Side-chain substitutions in a nanobody against a helix-turn-helix regulator

The starting design was a 120-residue nanobody (VHH) modelled against a helix-turn-helix transcriptional regulator from the Terrabacteria group.

Target sequence, possibly one domain of the protein: MLDLLANKWSALAIGALEDGPQRFGQLRRRLEGVSPKVLSQTLRRLEDHGMLTRTVYAEVPPRVEYELTDLGHSASVPLKDLRNWVEENVPRH

Starting design: EVQLVESGGGVVQPGGSLRLSCAASGFSVSDHFLYWYRQAAGIERELIAAIDPADSTTYVDSVKGRFTISRDNSENTMYLQMNSLRAEDTGLYYCATIEDLGAFTERVYWGQGTLVTVSS

Predicted structure:
């Protein structure tokens, strides 16, 4: 769990999903620089640990959405605190 | 230009097997969600299988355990291995992908379809 949550892309993905369900392309645009493979791996790890759900809507065209679980939302709180600590204590210009 | 070309369809007896191919050009299959749909006569296209860039797969219940979606990144090709075929599996099989064009715009690309007929 700690290795998962300490991962940059995991923390950013959880943060991006705080506002509700997102599609893969929306997450890619919010997480600048992430490759499709790395993002898919990150989302799969988060899903496997119960942090988010993936829903495949059998529509034409197809739609895949990701949404935080209750556990995922609860994890977003300490991650936000860590981000705030970094911003207050490790300034970047 | 994004293109998808299905092949491998044909006539097979119930209980038989077929392997469908979806040759892709204009994009890398390793970086995309890839989908198989099928369409029986008089029915809407239905999603049957999906694979994501990390090889996570999804199947509808009617094909679980019988069909396997996969891809070969070196051949830039997706496959559908269909085993234990039934008459209900008869239809046109399409591969598809989605391209994110930015500005909240997504475009779906379809192949032209390959026909699978399961008949005695």

Nothing was measured; all structures and binding effects were computed. Numbering is sequential along each chain and follows no antibody scheme.

The binder's CDR2 lay against the target helix bearing Pro36, Ser40, Gln41 and Arg44, and reached the strand residue Arg54. That arginine formed a salt bridge with binder Asp52 and hydrogen bonds with binder Ser56 and Thr58. The target loop from Ala58 to Pro62 rested on binder Tyr35, Ile98 and Val108 and on framework residues Tyr37, Leu47 and Trp110. Binder Phe33 met target Phe24 and Val64, while binder Glu106 paired with target Arg23. Each step altered the template, meaning the best design so far.

1. Asp52 to Ile with Ser56 to Phe was disfavored by the calculation. Both original residues had made polar contacts with target Arg54, which hydrophobic side chains cannot reproduce. That loss was a plausible cause, but the variant could not be placed reliably, and neither substitution could be blamed alone.

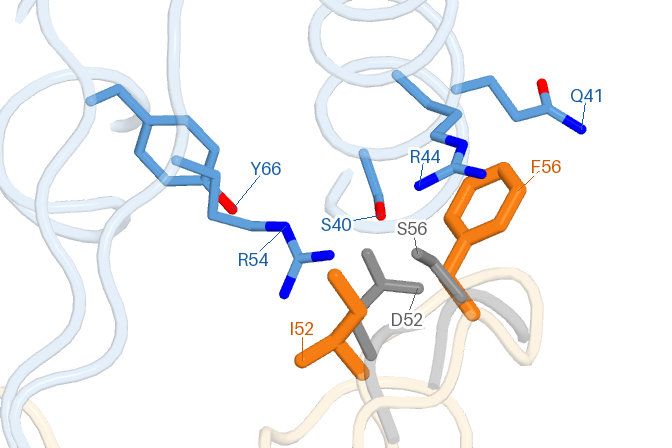
Asp52 to Ile and Ser56 to Phe near target Ser40, Arg44 and Arg54, with old side chains gray, new ones orange and target residues blue. Throughout, dashed lines are the polar contacts of just the one model drawn; the discussion ignores those that don't recur across predictions.

2. Ser56 to Gly left predicted binding about the same, and the template was kept. The hydrogen bond to target Arg54 disappeared, and glycine only grazed target Arg44. The serine hydroxyl therefore seemed to contribute little.

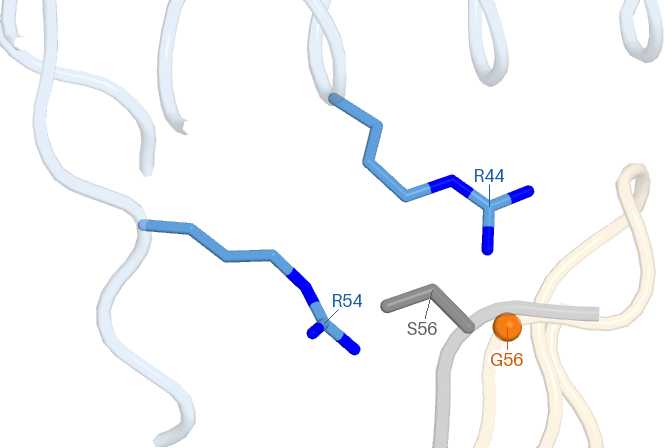
Ser56 to Gly beside target Arg44 and Arg54.

3. Asp55 to Glu was neutral by the score and was not adopted. Aspartate had only brushed target Arg44, and glutamate found no lasting partner. A backbone hydrogen bond from binder Ala54 to target Arg44 was also lost, without evident cost.

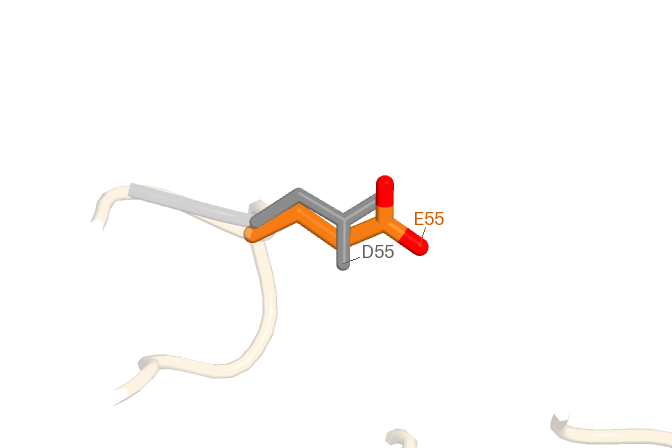
Asp55 to Glu, with no target residue near enough to draw.

4. Phe33 to Met with Asp55 to Gly was expected to reduce affinity. The variant had no dependable binding geometry. Removing the ring from target Phe24 and Val64 may have weakened packing, but glycine could also have loosened CDR2.

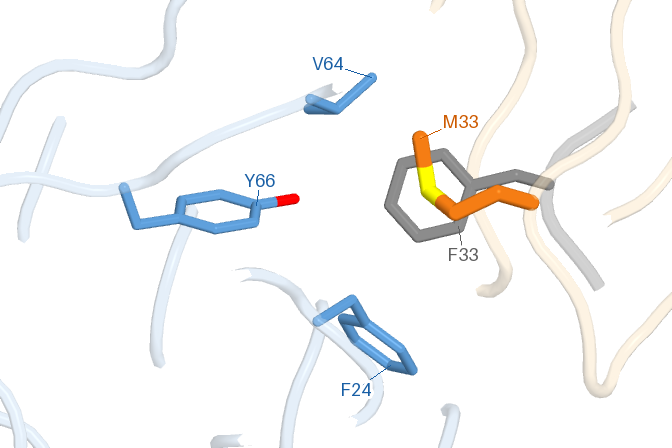
Phe33 to Met near target Phe24, Val64 and Tyr66.

5. Pro53 to Glu with Glu106 to Asn was inferior by the score. The pair removed a rigid proline lying against target Pro36 and Ser40, along with the charge that complemented target Arg23. Either loss could have mattered, and the new contacts remained uncertain.

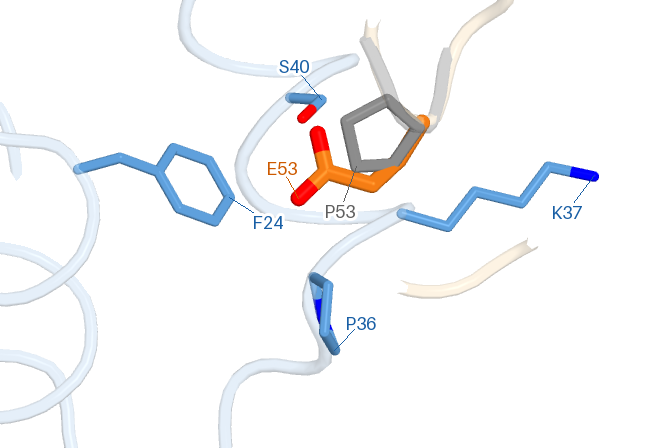
Pro53 to Glu, laid onto the earlier design's pose, near target Pro36, Lys37 and Ser40.

6. With Thr58 to Leu, predicted binding was essentially unchanged, so threonine stayed. Leucine kept the packing against target Val56 but gave up the hydrogen bond to target Arg54. Like the bond from binder Ser56, this one appeared dispensable.

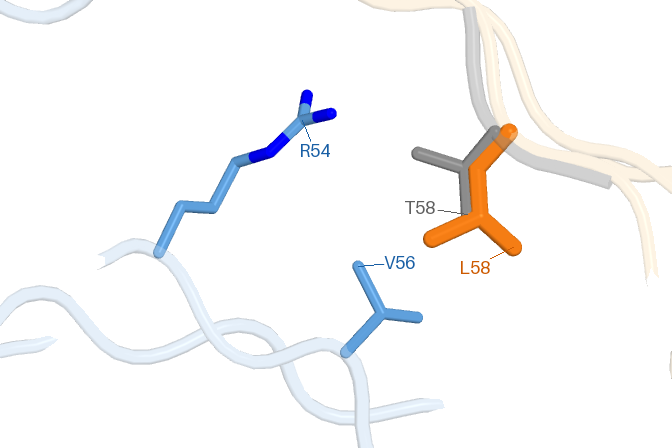
Thr58 to Leu beside target Arg54 and Val56.

7. Asp52 to Tyr reduced predicted binding. A bulky neutral ring replaced the carboxylate paired with target Arg54, and no reliable placement emerged. This single substitution suggested that the position needed its charge, its small size or both.

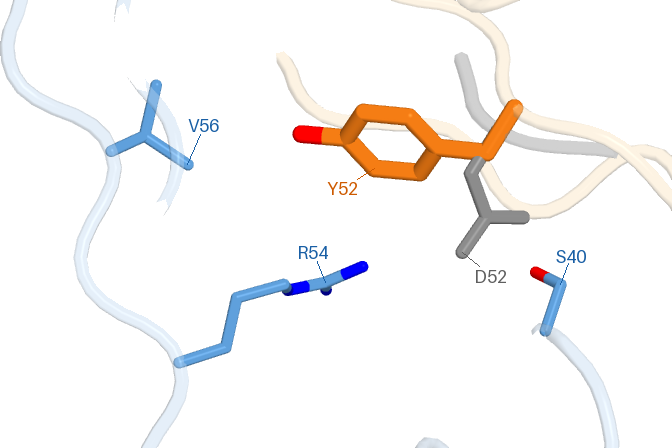
Asp52 to Tyr near target Ser40, Arg54 and Val56.

8. Asp31 to Gly with Asp52 to Asn was disfavored by the calculation. How the variant sat was unresolved. Asparagine is about the size of aspartate but cannot form a salt bridge, which pointed to a need for charge opposite target Arg54. However, binder Asp31 had touched target Pro36, and its removal may have contributed.

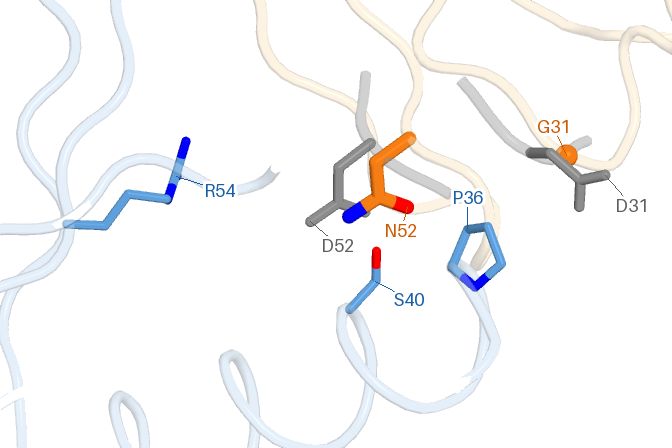
Asp31 to Gly and Asp52 to Asn near target Pro36, Ser40 and Arg54.

9. Ser56 to Val with Val108 to Met improved predicted binding, and both entered the template. Binder Val56 traded serine's hydrogen bond for packing against target Arg44 and Arg54, whose long side chains offer nonpolar surface. Met108 kept the contact with target Pro61 and also reached Pro62. Binder Asp52 and the Ala54 backbone gained hydrogen bonds to target Ser40. A closer fit probably helped, though the credit could not be divided.

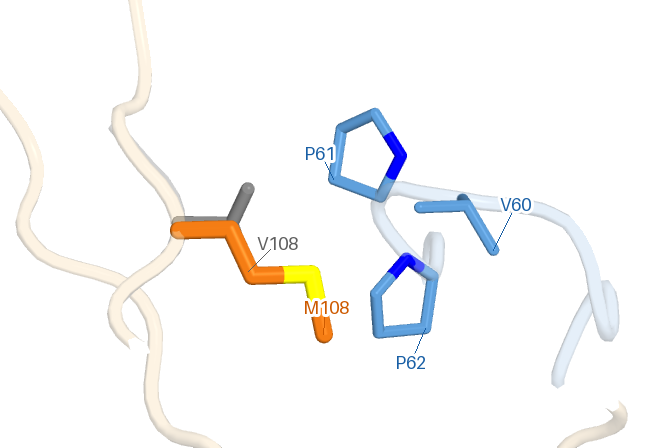
Val108 to Met beside target Val60, Pro61 and Pro62.

10. Tyr35 to Met with Phe104 to Gln was expected to reduce affinity greatly. The variant lacked a trustworthy pose. Tyr35 had rested on target Pro62, whereas Phe104 had scarcely reached target Arg29. Aromatic rings pack well against proline, making the tyrosine the likelier loss, although it was not tested alone.

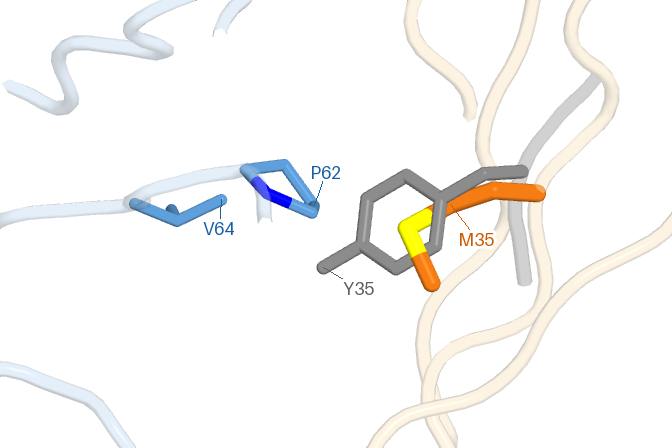
Tyr35 to Met near target Pro62 and Val64.

11. Phe104 to Lys with Arg107 to Glu made little difference to predicted binding, and neither was kept. Neither new residue held a steady target contact, and the old ones had offered little or none. This tolerance at position 104 supported the suspicion that losing Tyr35 had been costly.

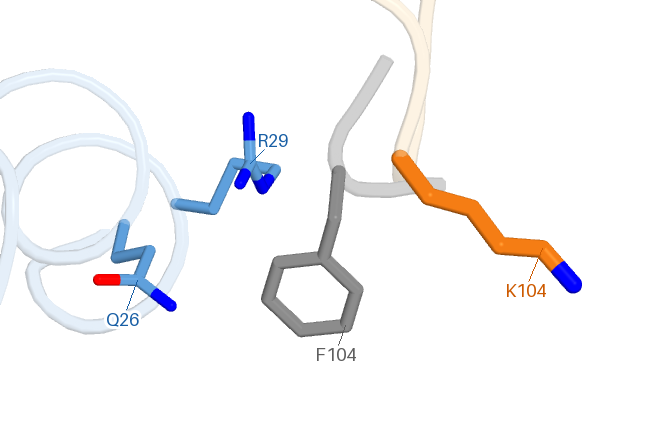
Phe104 to Lys near target Gln26 and Arg29.

12. Asp100 to His was superior by the score and was carried forward. A salt bridge to target Arg29 gave way to packing on target Phe24 and Gly25, where glycine's lack of a side chain may have left room for a ring. Binder Ala54, Ala103 and Phe104 gained contacts with target Arg44, Gln26 and Arg23, respectively. Together these apparently outweighed the lost salt bridge, the lost packing on target Pro36 and the lost hydrogen bond from binder Asp52 to target Ser40.

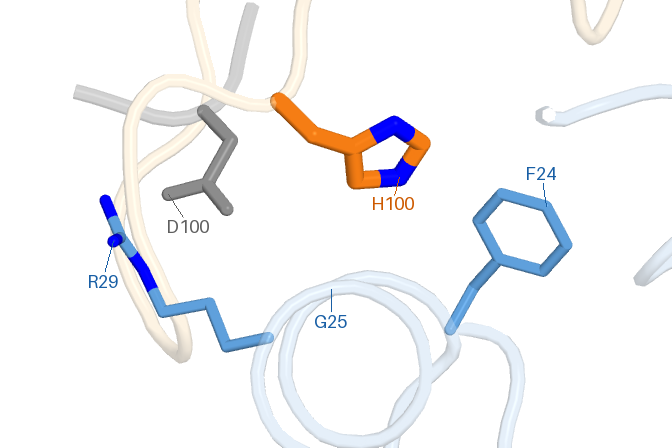
Asp100 to His near target Phe24, Gly25 and Arg29.

13. Asp31 to Arg with Asp52 to Glu was strongly disfavored by the calculation. The new contacts could not be established. Glutamate kept the charge but may have been too long to pair well with target Arg54. Alternatively, arginine may have been repelled by target Lys37, which binder Asp31 had lightly touched.

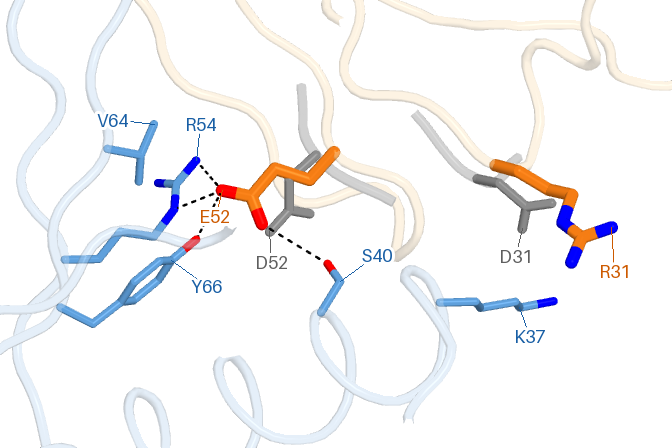
Asp31 to Arg and Asp52 to Glu near target Lys37, Ser40 and Arg54.

14. Met108 to Phe sharply reduced predicted binding. The ring still lay against target Pro61 and Pro62, while binder Ala103 gained target Arg29 and binder Phe104 lost target Arg23. These modest shifts did not explain so large a decline. A flexible chain may have fitted the loop better than a rigid ring.

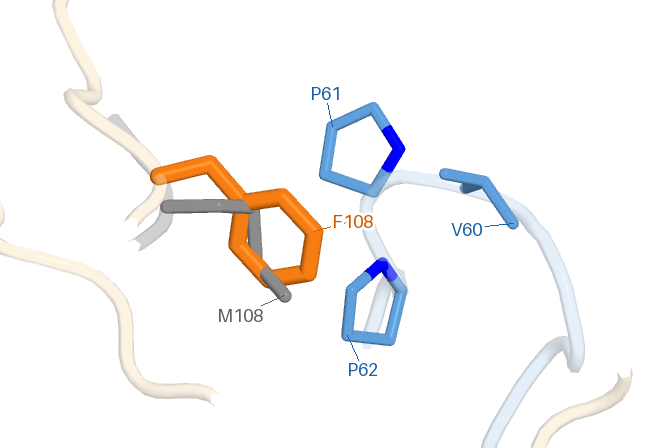
Met108 to Phe beside target Val60, Pro61 and Pro62.

15. Thr58 to Trp with His100 to Tyr was expected to enhance affinity, and this variant became the template. Tryptophan's broad ring extended the packing from target Val56 to Ala58. Tyrosine kept target Phe24 but lost Gly25, and binder Pro53 gained target Lys37. The wider coverage at binder position 58 was a plausible benefit, but this step did not isolate it.

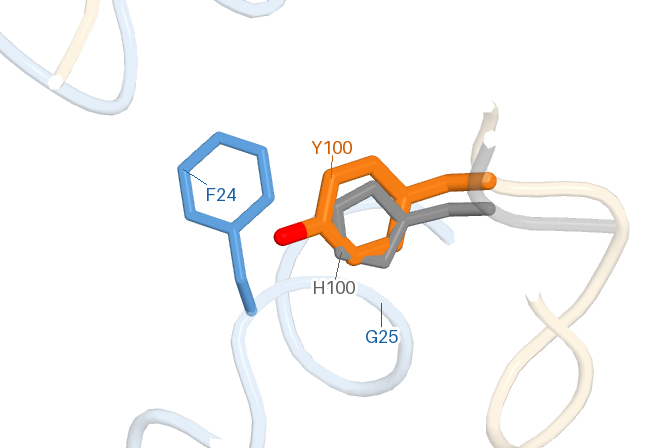
His100 to Tyr beside target Phe24 and Gly25.

16. After Tyr100 to Phe, predicted binding was about unchanged, and tyrosine was retained. Both rings lay against target Phe24, suggesting that the aromatic surface served without the hydroxyl.

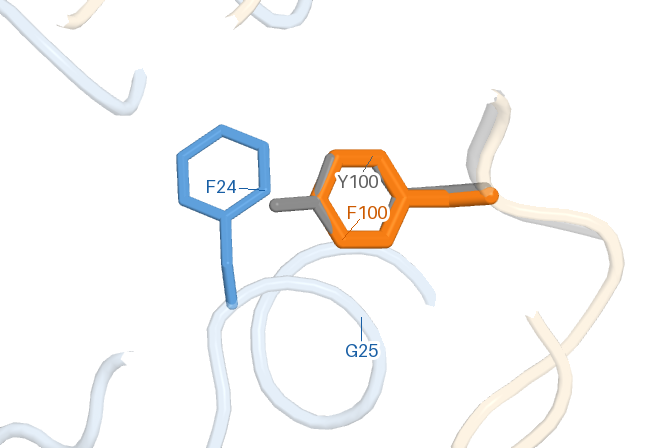
Tyr100 to Phe beside target Phe24 and Gly25.

17. Trp58 to Leu was far inferior by the score. Leucine held target Val56 but no longer reached Ala58, and renewed contact between binder Pro53 and target Pro36 did not compensate. Since leucine had merely matched threonine in step 6, tryptophan's size and shape seemed to matter beyond simple hydrophobicity.

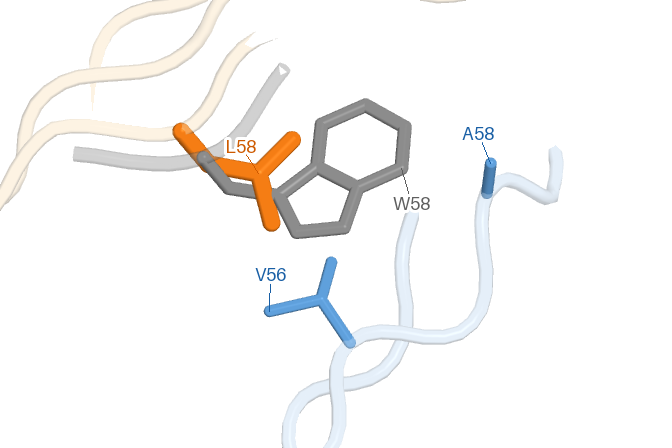
Trp58 to Leu beside target Val56 and Ala58.

The best design came from step 15 and carried Ser56 to Val, Thr58 to Trp, Asp100 to Tyr and Val108 to Met. Its predicted binding was far better than that of the start, and its interface was modelled with moderate confidence.

Final design: EVQLVESGGGVVQPGGSLRLSCAASGFSVSDHFLYWYRQAAGIERELIAAIDPADVTWYVDSVKGRFTISRDNSENTMYLQMNSLRAEDTGLYYCATIEYLGAFTERMYWGQGTLVTVSS

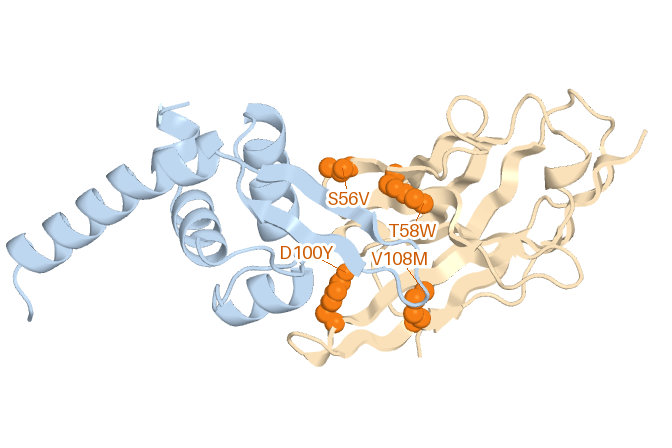
The final complex, with the target pale blue, the binder pale orange and side chains that differ from the start as orange spheres.

Against this target, the predictions favored a short acidic side chain at binder position 52, facing target Arg54, amid broad nonpolar packing. The preferred binder residues were valine at 56 against target Arg44 and Arg54, tryptophan at 58 across target Val56 and Ala58, an aromatic ring at 100 on target Phe24, and methionine at 108 along target Pro61 and Pro62. Valine and methionine were introduced only together. Paired substitutions also argued, less directly, for keeping binder Phe33, Tyr35 and Pro53. Framework residues Tyr37, Leu47 and Trp110 lined the target loop but were never varied.

The predictions disfavored every variant that replaced Asp52, as well as phenylalanine at 108 and leucine in place of Trp58. They gave little reason to preserve the hydrogen bonds from binder positions 56 and 58, and at position 100 they preferred ring packing to a salt bridge.